Engineer: The target is UPF0102 protein CT2262 from Chlorobaculum tepidum: MNAPQWLGAEGEKIAARHLAAKGYRIVARNYRFHRNEIDIIAFDGEALCFIEVKTRASLGKGHPAESVTRSKQKEIARAAAGYLASLDDPWITCRFDVIAVLALSIDERSIRKYEIEHIKAAFMVGDKG

The starting antibody Fv, numbered sequentially along each chain, is: VH: EVQLVQSGAEVKKPGESLKISCKGSGYSFASPFMGWVRQMPGKGLEWMGYINLLNGYTRYSEKFKVQVTISADKSISTAYLQWSSLKASDTAMYYCARELISENFPLYMGVWGQGTLVTVSS VL: DIVMTQTPLSLSVTPGQPASISCRSSQSLEQGSDIYSLHWYLQKPGQSPQLLIYEASNRFSGVPDRFSGSGSGTDFTLKISRVEAEDVGVYYCMQIHGQKYTFGQGTKVEIK

Predicted complex (target, then binder):
């Protein structure tokens, strides 16, 4: 089903506010490197977090929003490499997170009530150590 | 409205310790980050570091990380900058700045304190 | 580390005339979606710095519309369409990249 584009944007705002309230330092949103995009890039102290935001408005069953496809993981990894190259810090600790936003009620073009789950270190990227 | 009020000017001798303060009063768009900036007499602005008032996490510029300690008392919305042993080269104006968050969520130093002049002379 | 270079370092302006200050970074300051963490401050004589422009082009609340910012990538400009006596002071650009903050050297603006 085609979710309205505004719903994803609202979910990302909610995620960004959540991160800010937790003391994360957001350094980029909708960061693009070639054809690849990361929804939010933020520091959790010294850890650089690359964050995928998943937003849903459905209340039924179906909610396997826990996992990010391997294709999406590769896209995130490529964009993350682009961002890391800009920092000139070869020892930076990285983490890949997922934030799931479940819209419980919607008022016009805003999410009025929601549940949010922040899954830290949700996946590892083509890791060699 | 956000206001940052810094402690008063200090005249100290080399080797003495010092702790200056920056007290903030609330705003709806302020982030938890409070930065410190040094300005030596007749010179430009230098970022020293910041503290996250929510959790106490600090980050320092490489230049300053062994020279000063940044701390906070979250219960009174106050950040501190302190020296264990002052040097004459620490003579400067010190500003605190509260970082604001834009609707795009990057941070920027939006509100500044009035400054604390620290004079260190023998 | 990113180096921020301002030009000119000093500027004398006849009241009512335009002024332009350049800020160049050693690498791109883009932070996604054409957002640049490049900010402009004015420090008037005897005062603390005050924010003029944030994210390259957004005028901060209460800042007169004669101030404008532009630029992208590595090259940024602050313009004052008509310099007034109250605009005297030192102008700084400042960038935030990752968790590193860098000020330009400053541009002193004086009235002729």
């Amino acid at each position: 089903m085609n979710a309205p584009q505004w719903l994803g944007a609202e979910g990302e705002k909610i995620a960004a506010r959540h991160l800010a309230a937790k003391g994360y330092r957001i350094v980029a949103r909708n960061y693009r490197f070639h054809r690849n995009e990361i929804d939010i890039i933020a520091f959790d102290g010294e850890a650089l977090c690359f964050i995928e935001v998943k937003t849903r408005a459905s209340l039924g069953k179906g909610h396997p929003a826990e996992s990010v496809t391997r294709s999406k993981q590769k896209e995130i990894a490529r964009a993350a490499a682009g961002y890391l190259a800009s920092l000139d810090d070869p020892w930076i600790t990285c983490r890949f997170d997922v934030i799931a936003v479940l819209a419980l009620s919607i008022d016009e073009r805003s999410i009025r009530k929601y549940e949010i789950e922040h899954i830290k270190a949700a996946f590892m990227v083509g890791d060699k150590g | 409205e956000v206001q940052l009020v810094q402690s008063g000017a200090e005249v100290k001798k080399p080797g003495e310790s010092l702790k200056i303060s920056c007290k903030g009063s609330g705003y709806s768009f302020a982030s938890p980050f409070m930065g410190w900036v040094r300005q030596m007499p007749g010179k430009g602005l230098e970022w020293m570091g910041y503290i996250n008032l929510l959790n106490g996490y600090t980050r320092y510029s490489e230049k300053f990380k062994v020279q000063v300690t940044i701390s906070a008392d979250k219960s009174i919305s106050t950040a501190y900058l302190q020296w264990s042993s002052l040097k004459a080269s620490d003579t400067a104006m010190y500003y605190c700045a509260r970082e604001l968050i834009s609707e795009n969520f990057p941070l920027y130093m939006g509100v500044w304190g009035q400054g604390t002049l620290v004079t260190v002379s023998s | 580390d990113i180096v921020m270079t301002q030009t000119p370092l000093s500027l004398s302006v006849t009241p009512g005339q335009p002024a332009s200050i350049s800020c160049r970074s050693s690498q791109s300051l883009e932070q996604g979606s054409d957002i640049y963490s490049l900010h402009w401050y004015l420090q008037k004589p005897g005062q603390s710095p005050q924010l003029l422009i944030y994210e390259a082009s957004n005028r901060f609340s209460g800042v007169p519309d004669r101030f404008s910012g532009s630029g992208s990538g590595t090259d940024f400009t602050l313009k004052i369409s008509r310099v007034e006596a109250e605009d005297v002071g030192v102008y700084y650009c400042m960038q935030i990249h990752g968790q590193k903050y860098t000020f330009g050297q400053g541009t002193k603006v004086e009235i002729k």

Analyst: All structures and binding effects here are computed by a model rather than measured.

Engineer: Would the VH F105G candidate hurt the binder's grip on the target?

Analyst: Yes, it is predicted to weaken binding severely. VH F105, in CDR-H3, lays its ring against target A16 and R17 on a helix and I26 and R29 on a strand. Glycine has no side chain to bridge those surfaces, which probably explains why the model finds no reliable placement for the binder. The starting design remains the running best.

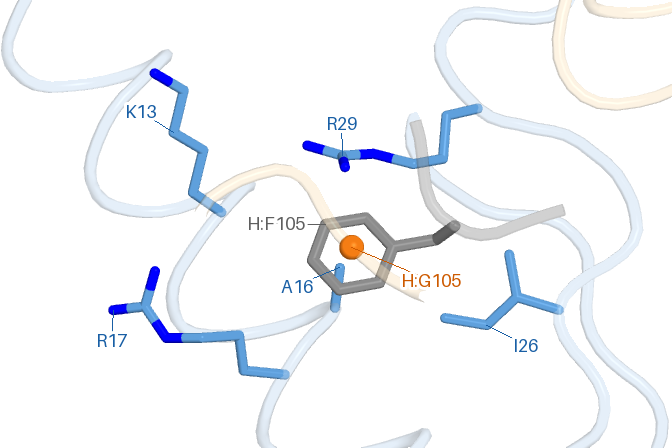
VH F105G, with the old side chain in gray, the new residue in orange, and target K13, A16, R17, I26 and R29 in blue. Each close-up shows one of several predicted models, with close polar atoms joined by dashes; the text counts only contacts that most of the models share.

Engineer: How's binding affected by VL S33P?

Analyst: Positively, in the prediction. The serine, in CDR-L1, hydrogen-bonds to the backbone of target N30, whereas proline rests against that residue. Nearby, VL Q31 gains packing on target A28 and a backbone-to-backbone hydrogen bond with target R29, although VL Q99 loses its bond to the backbone of target G45. Proline restricts its own backbone, so it may hold the loop in a shape that pairs with the target strand. This candidate becomes the running best.

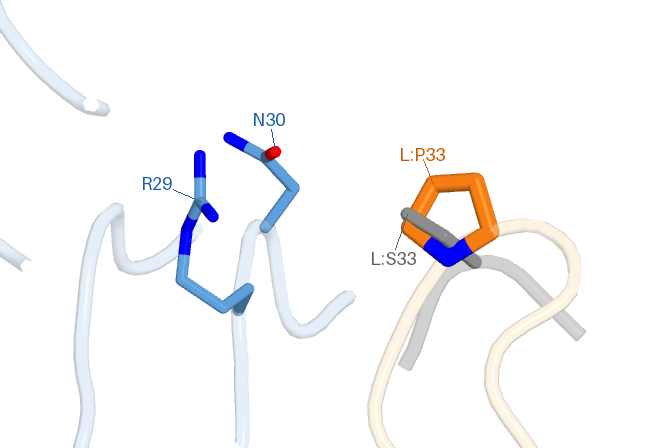
VL S33P beside target R29 and N30.

Engineer: Where does VH N52E land relative to the running best?

Analyst: Far below it in predicted binding. VH N52, in CDR-H2, hydrogen-bonds to the backbone of target G23, and with glutamate there is no trustworthy bound arrangement. Glutamate is longer, negatively charged and unable to donate a hydrogen bond as the amide can, so it may fit poorly against this target loop. The asparagine stays.

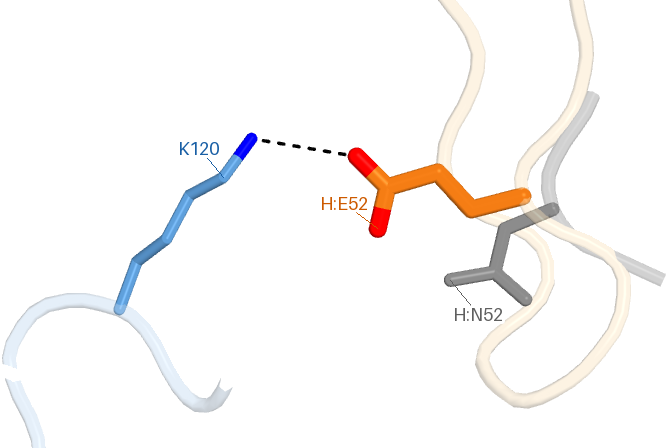
VH N52E, with the old binder laid onto the new pose and target K120 drawn.

Engineer: So if I introduce VH I101L, does binding go down?

Analyst: Yes, predicted binding probably drops. Either side chain at this CDR-H3 position only grazes target A20. Elsewhere, VH F33 loses its packing on target G23, while VL H97 gains contact with target Y83, and VL Q99 and Y101 settle against target R25. These mixed shifts don't explain a drop. The isoleucine is retained.

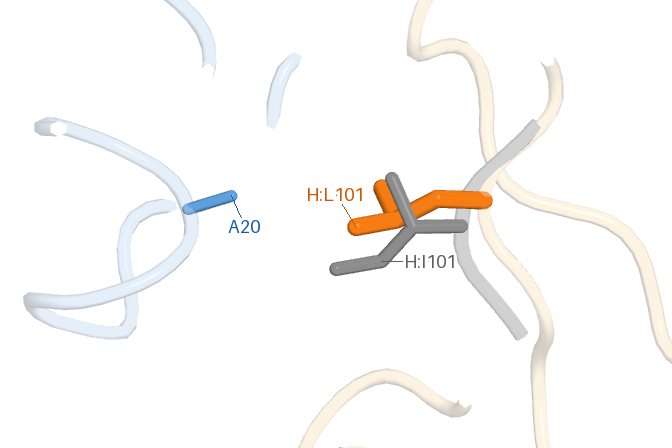
VH I101L near target A20.

Engineer: Hypothetically, would VL Q31L make this binder worse at binding the target or better?

Analyst: Neither, as modelled. Leucine keeps this CDR-L1 position's backbone hydrogen bond with target R29 but gives up the glutamine's packing on target V27 and A28. Contacts also shift in CDR-H3: VH E103 gains a salt bridge with target K13 and VH P106 meets target I26 and V27, while VH F105 loses its packing on target A16, R17 and I26. The gains and losses may cancel, and the edit isn't carried forward.

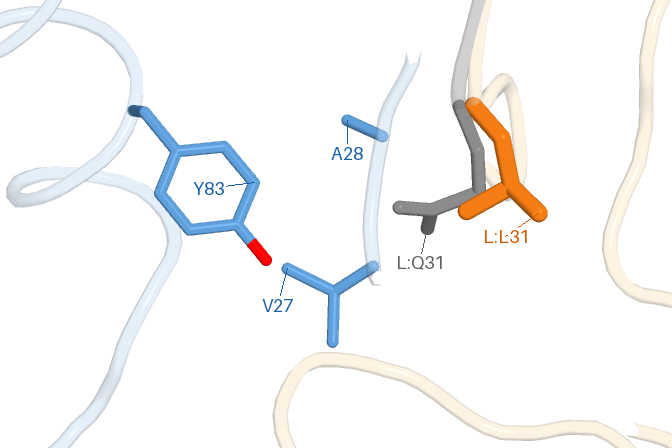
VL Q31L with target V27, A28 and Y83.

Engineer: Say we engineer VL Q99R into the binder. Gain, loss, or no real change in binding?

Analyst: A large predicted loss. VL Q99, in CDR-L3, lies against target F43, and the arginine candidate has no dependable docking geometry. A longer, positively charged side chain may be hard to accommodate there, particularly with target R25 in the neighborhood. The glutamine stays.

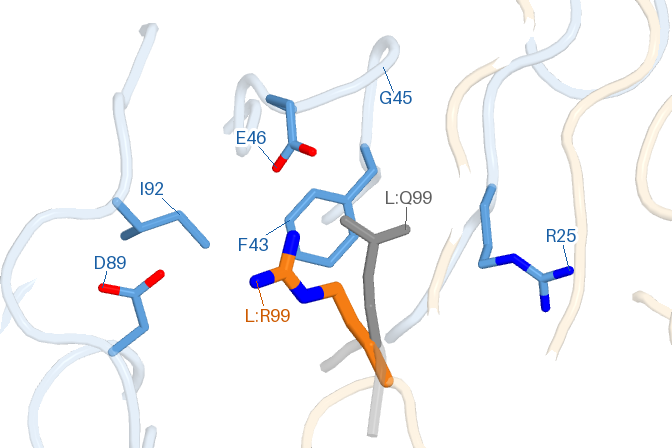
VL Q99R among target R25, F43, G45, E46, D89 and I92.

Engineer: Would VH E99R loosen the binder's hold on the target?

Analyst: Yes, computed binding is far weaker. VH E99, in CDR-H3, forms a salt bridge with target R25, which VH F33, Y50 and L107 and VL Y101 also contact. With the charge reversed, the model cannot place the binder with any certainty. The likely cause is that an attraction becomes a repulsion at the center of the interface, so the glutamate is kept.

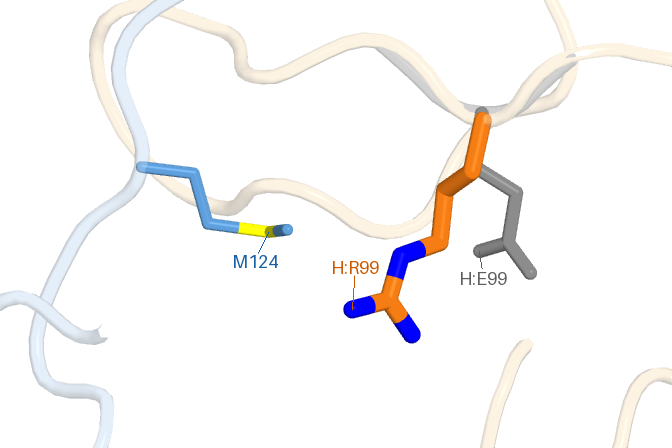
VH E99R, with the old binder superimposed on the new pose and target M124 drawn.

Engineer: How does VH Y57S affect binding?

Analyst: Very negatively, by prediction. The tyrosine, in CDR-H2, covers target G45 and E46, while serine makes no lasting contact with the target. VH F33 also comes away from target G23, and VL Q27 and H97 lose their hydrogen bonds to the backbone of target S86. New contacts, including backbone hydrogen bonds from VL G32 to target R29 and from VL G98 to target Y83, apparently don't compensate. Serine seems too small to replace the ring, and the edit is dropped.

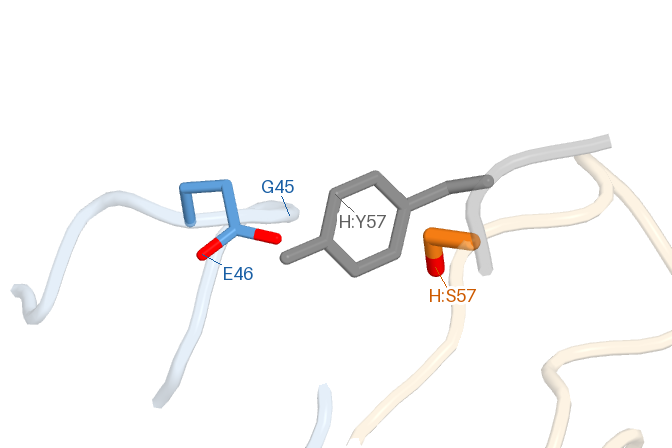
VH Y57S beside target G45 and E46.

Engineer: And where does VH Y57K land against the running best?

Analyst: Far below it, according to the model. The tyrosine's packing on target G45 and E46 is removed, and no credible complex emerges. Lysine has the length that serine lacks, so the two results together suggest that this target loop favors a broad, flat ring. VH Y57 stays.

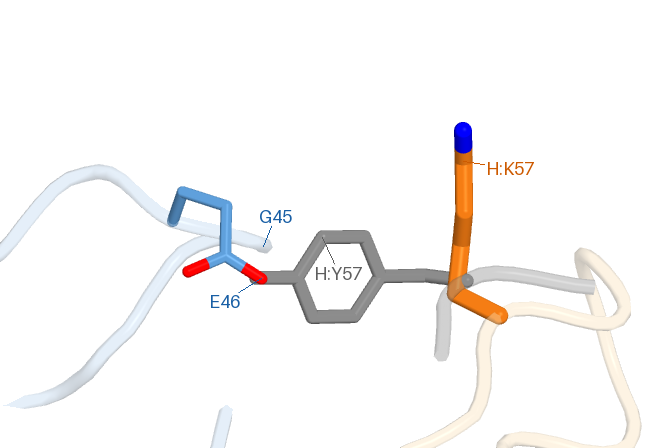
VH Y57K beside target G45 and E46.

Engineer: If I introduce VL G98I, does binding go down?

Analyst: Yes, it is expected to drop steeply. This CDR-L3 glycine only brushes target V27, F43, Y83 and L87. Those hydrophobic neighbors might seem to invite isoleucine, yet the candidate has no well-defined binding mode. There may be no room for a branched side chain, or the loop may need a backbone shape that glycine adopts more easily. The running best is unchanged.

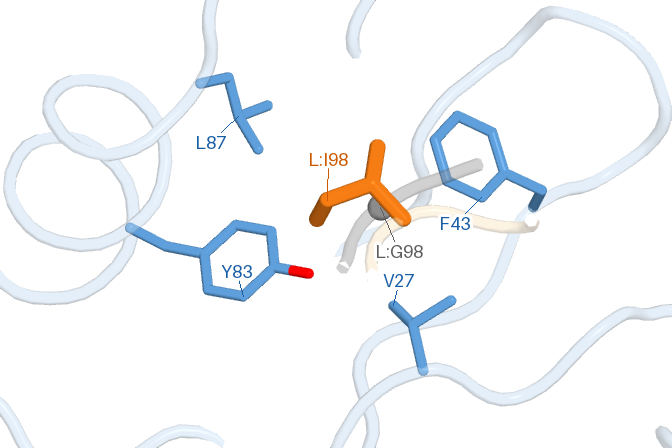
VL G98I among target V27, F43, Y83 and L87.

Engineer: Would VL Q31V make this a worse binder or a better one?

Analyst: Better, the model predicts. Valine loses the glutamine's packing on target V27 but keeps both the contact with target A28 and the backbone hydrogen bond with target R29. VL Q99 also gains packing on target R25. Valine branches close to the backbone and favors an extended conformation, so it may suit pairing with the target strand better than glutamine or leucine does. It joins VL S33P in the running best.

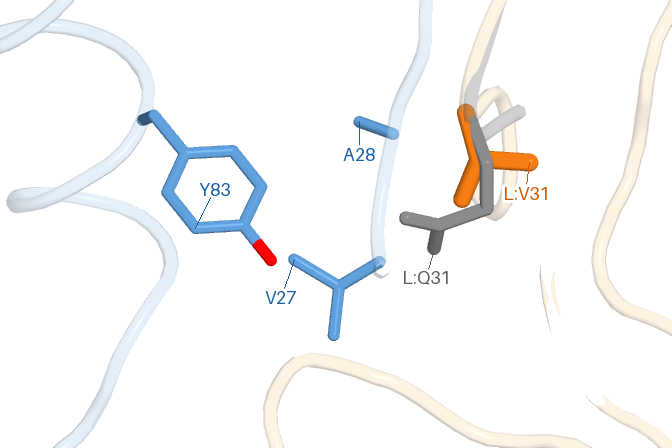
VL Q31V with target V27, A28 and Y83.

Engineer: Say we put in VH P106L. Gain, loss, or no real change?

Analyst: A slight gain in predicted binding. The CDR-H3 proline hardly reaches target I26 and V27, whereas leucine packs against both, and VH N104 gains a backbone hydrogen bond to target R29. In exchange, VH F105 loses its packing on target I26 and R29, and VH N52 loses its bond to target G23. Better hydrophobic coverage of the strand may just outweigh those costs. The edit is carried forward.

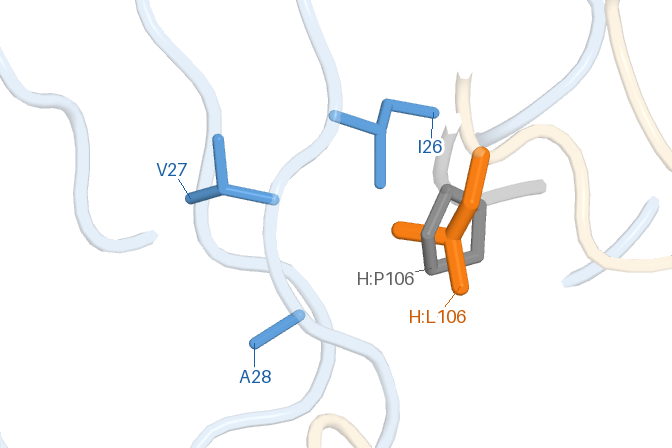
VH P106L alongside target I26, V27 and A28.

Engineer: Would VH L107W hurt the binder's grip?

Analyst: No, binding is expected to hold steady. Leucine and tryptophan both lean on target R25 from this CDR-H3 position. VH N52 recovers its bond to target G23, VH L54 meets target K22, and VL Q99 packs against target R25, but with no net benefit. Leucine appears to supply enough surface already, and it stays.

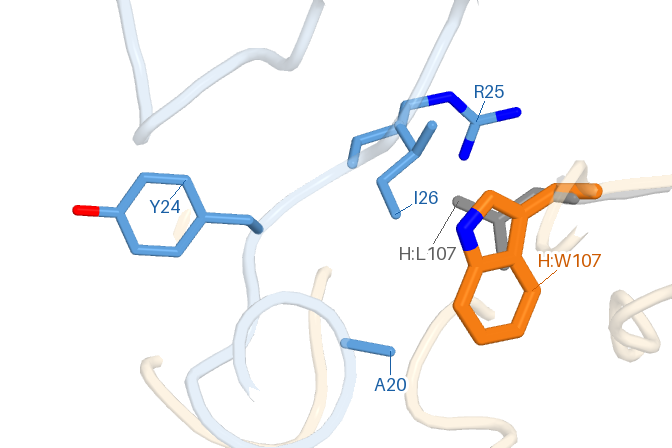
VH L107W near target A20, Y24, R25 and I26.

Engineer: How's binding affected by VH F105Y?

Analyst: It isn't, really, in the prediction. Both rings sit against target A16 and R17, and the added hydroxyl makes no new contact. Taken with the glycine result, this suggests that the ring's packing is what matters here. The running best keeps phenylalanine.

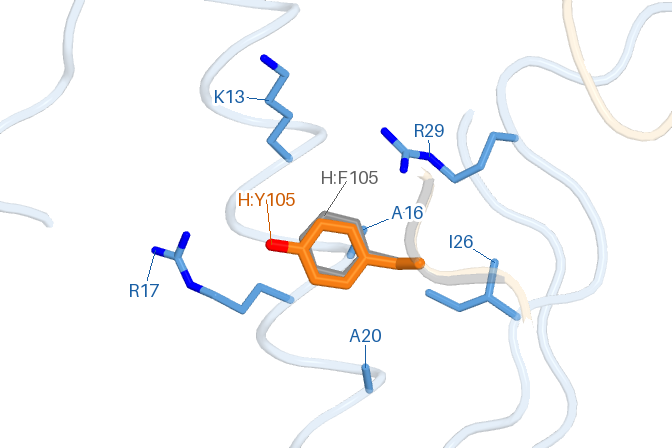
VH F105Y with target K13, A16, R17, A20, I26 and R29.

Engineer: Where does VL Q27F land relative to the running best?

Analyst: On par, as computed. The CDR-L1 glutamine hydrogen-bonds to the backbone of target S86, and phenylalanine packs against that residue instead. VH N52 and VL Q99 regain hydrogen bonds to the backbones of target G23 and G45, respectively. It looks like an even trade, and the edit isn't kept.

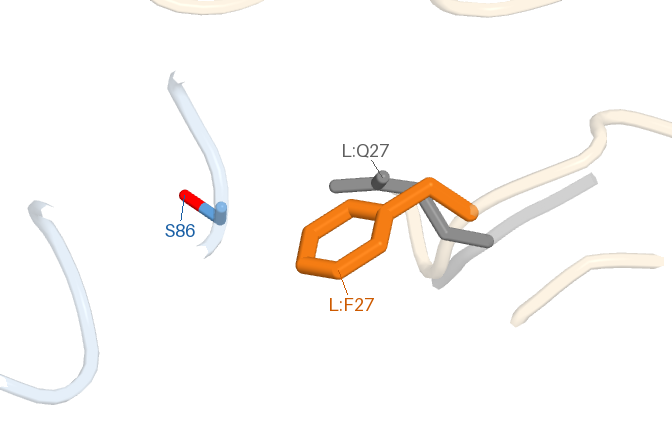
VL Q27F beside target S86.

Engineer: Which candidate is best overall?

Analyst: The one carrying VL S33P + VL Q31V + VH P106L, which is predicted to bind far better than the start and has a well-defined modelled interface. Its sequence is: VH: EVQLVQSGAEVKKPGESLKISCKGSGYSFASPFMGWVRQMPGKGLEWMGYINLLNGYTRYSEKFKVQVTISADKSISTAYLQWSSLKASDTAMYYCARELISENFLLYMGVWGQGTLVTVSS VL: DIVMTQTPLSLSVTPGQPASISCRSSQSLEVGPDIYSLHWYLQKPGQSPQLLIYEASNRFSGVPDRFSGSGSGTDFTLKISRVEAEDVGVYYCMQIHGQKYTFGQGTKVEIK

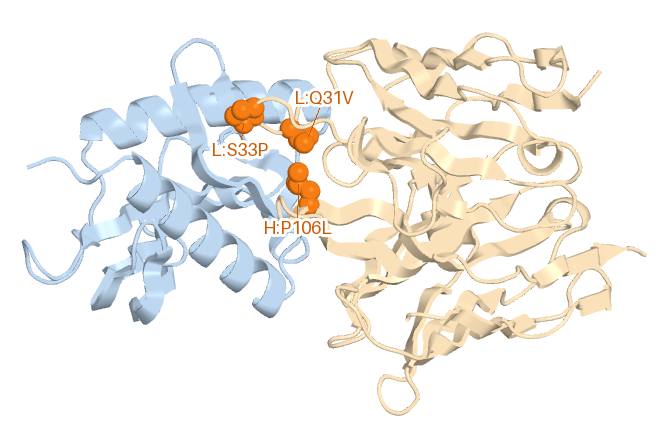
The whole final complex, with the target in pale blue, the binder in pale orange, and the side chains that differ from the start as orange spheres.

Engineer: What does this target want from a binder?

Analyst: The predictions favor an interface built around target R25, with a negative charge at VH E99, packing from VH F33, Y50 and L107, and a hydrogen bond from VL Y101. Along target I26 to N30, they favor leucine at VH 106, by a small margin, and the compact, conformationally restricted VL V31 and P33. They also favor aromatic rings at VH 57, over target G45 and E46, and at VH 105, against target A16 and R17, where phenylalanine and tyrosine serve equally. VL H97 holds target S86 and L87 in the model, though no candidate tests it.

A larger side chain is tolerated at VH 107 and VL 27 but brings no predicted gain. The changes to avoid are removing either ring at VH 57 and 105, reversing the charge at VH 99, putting bulk at VL G98, and replacing the neutral amides of VH N52 and VL Q99 with glutamate and arginine, respectively.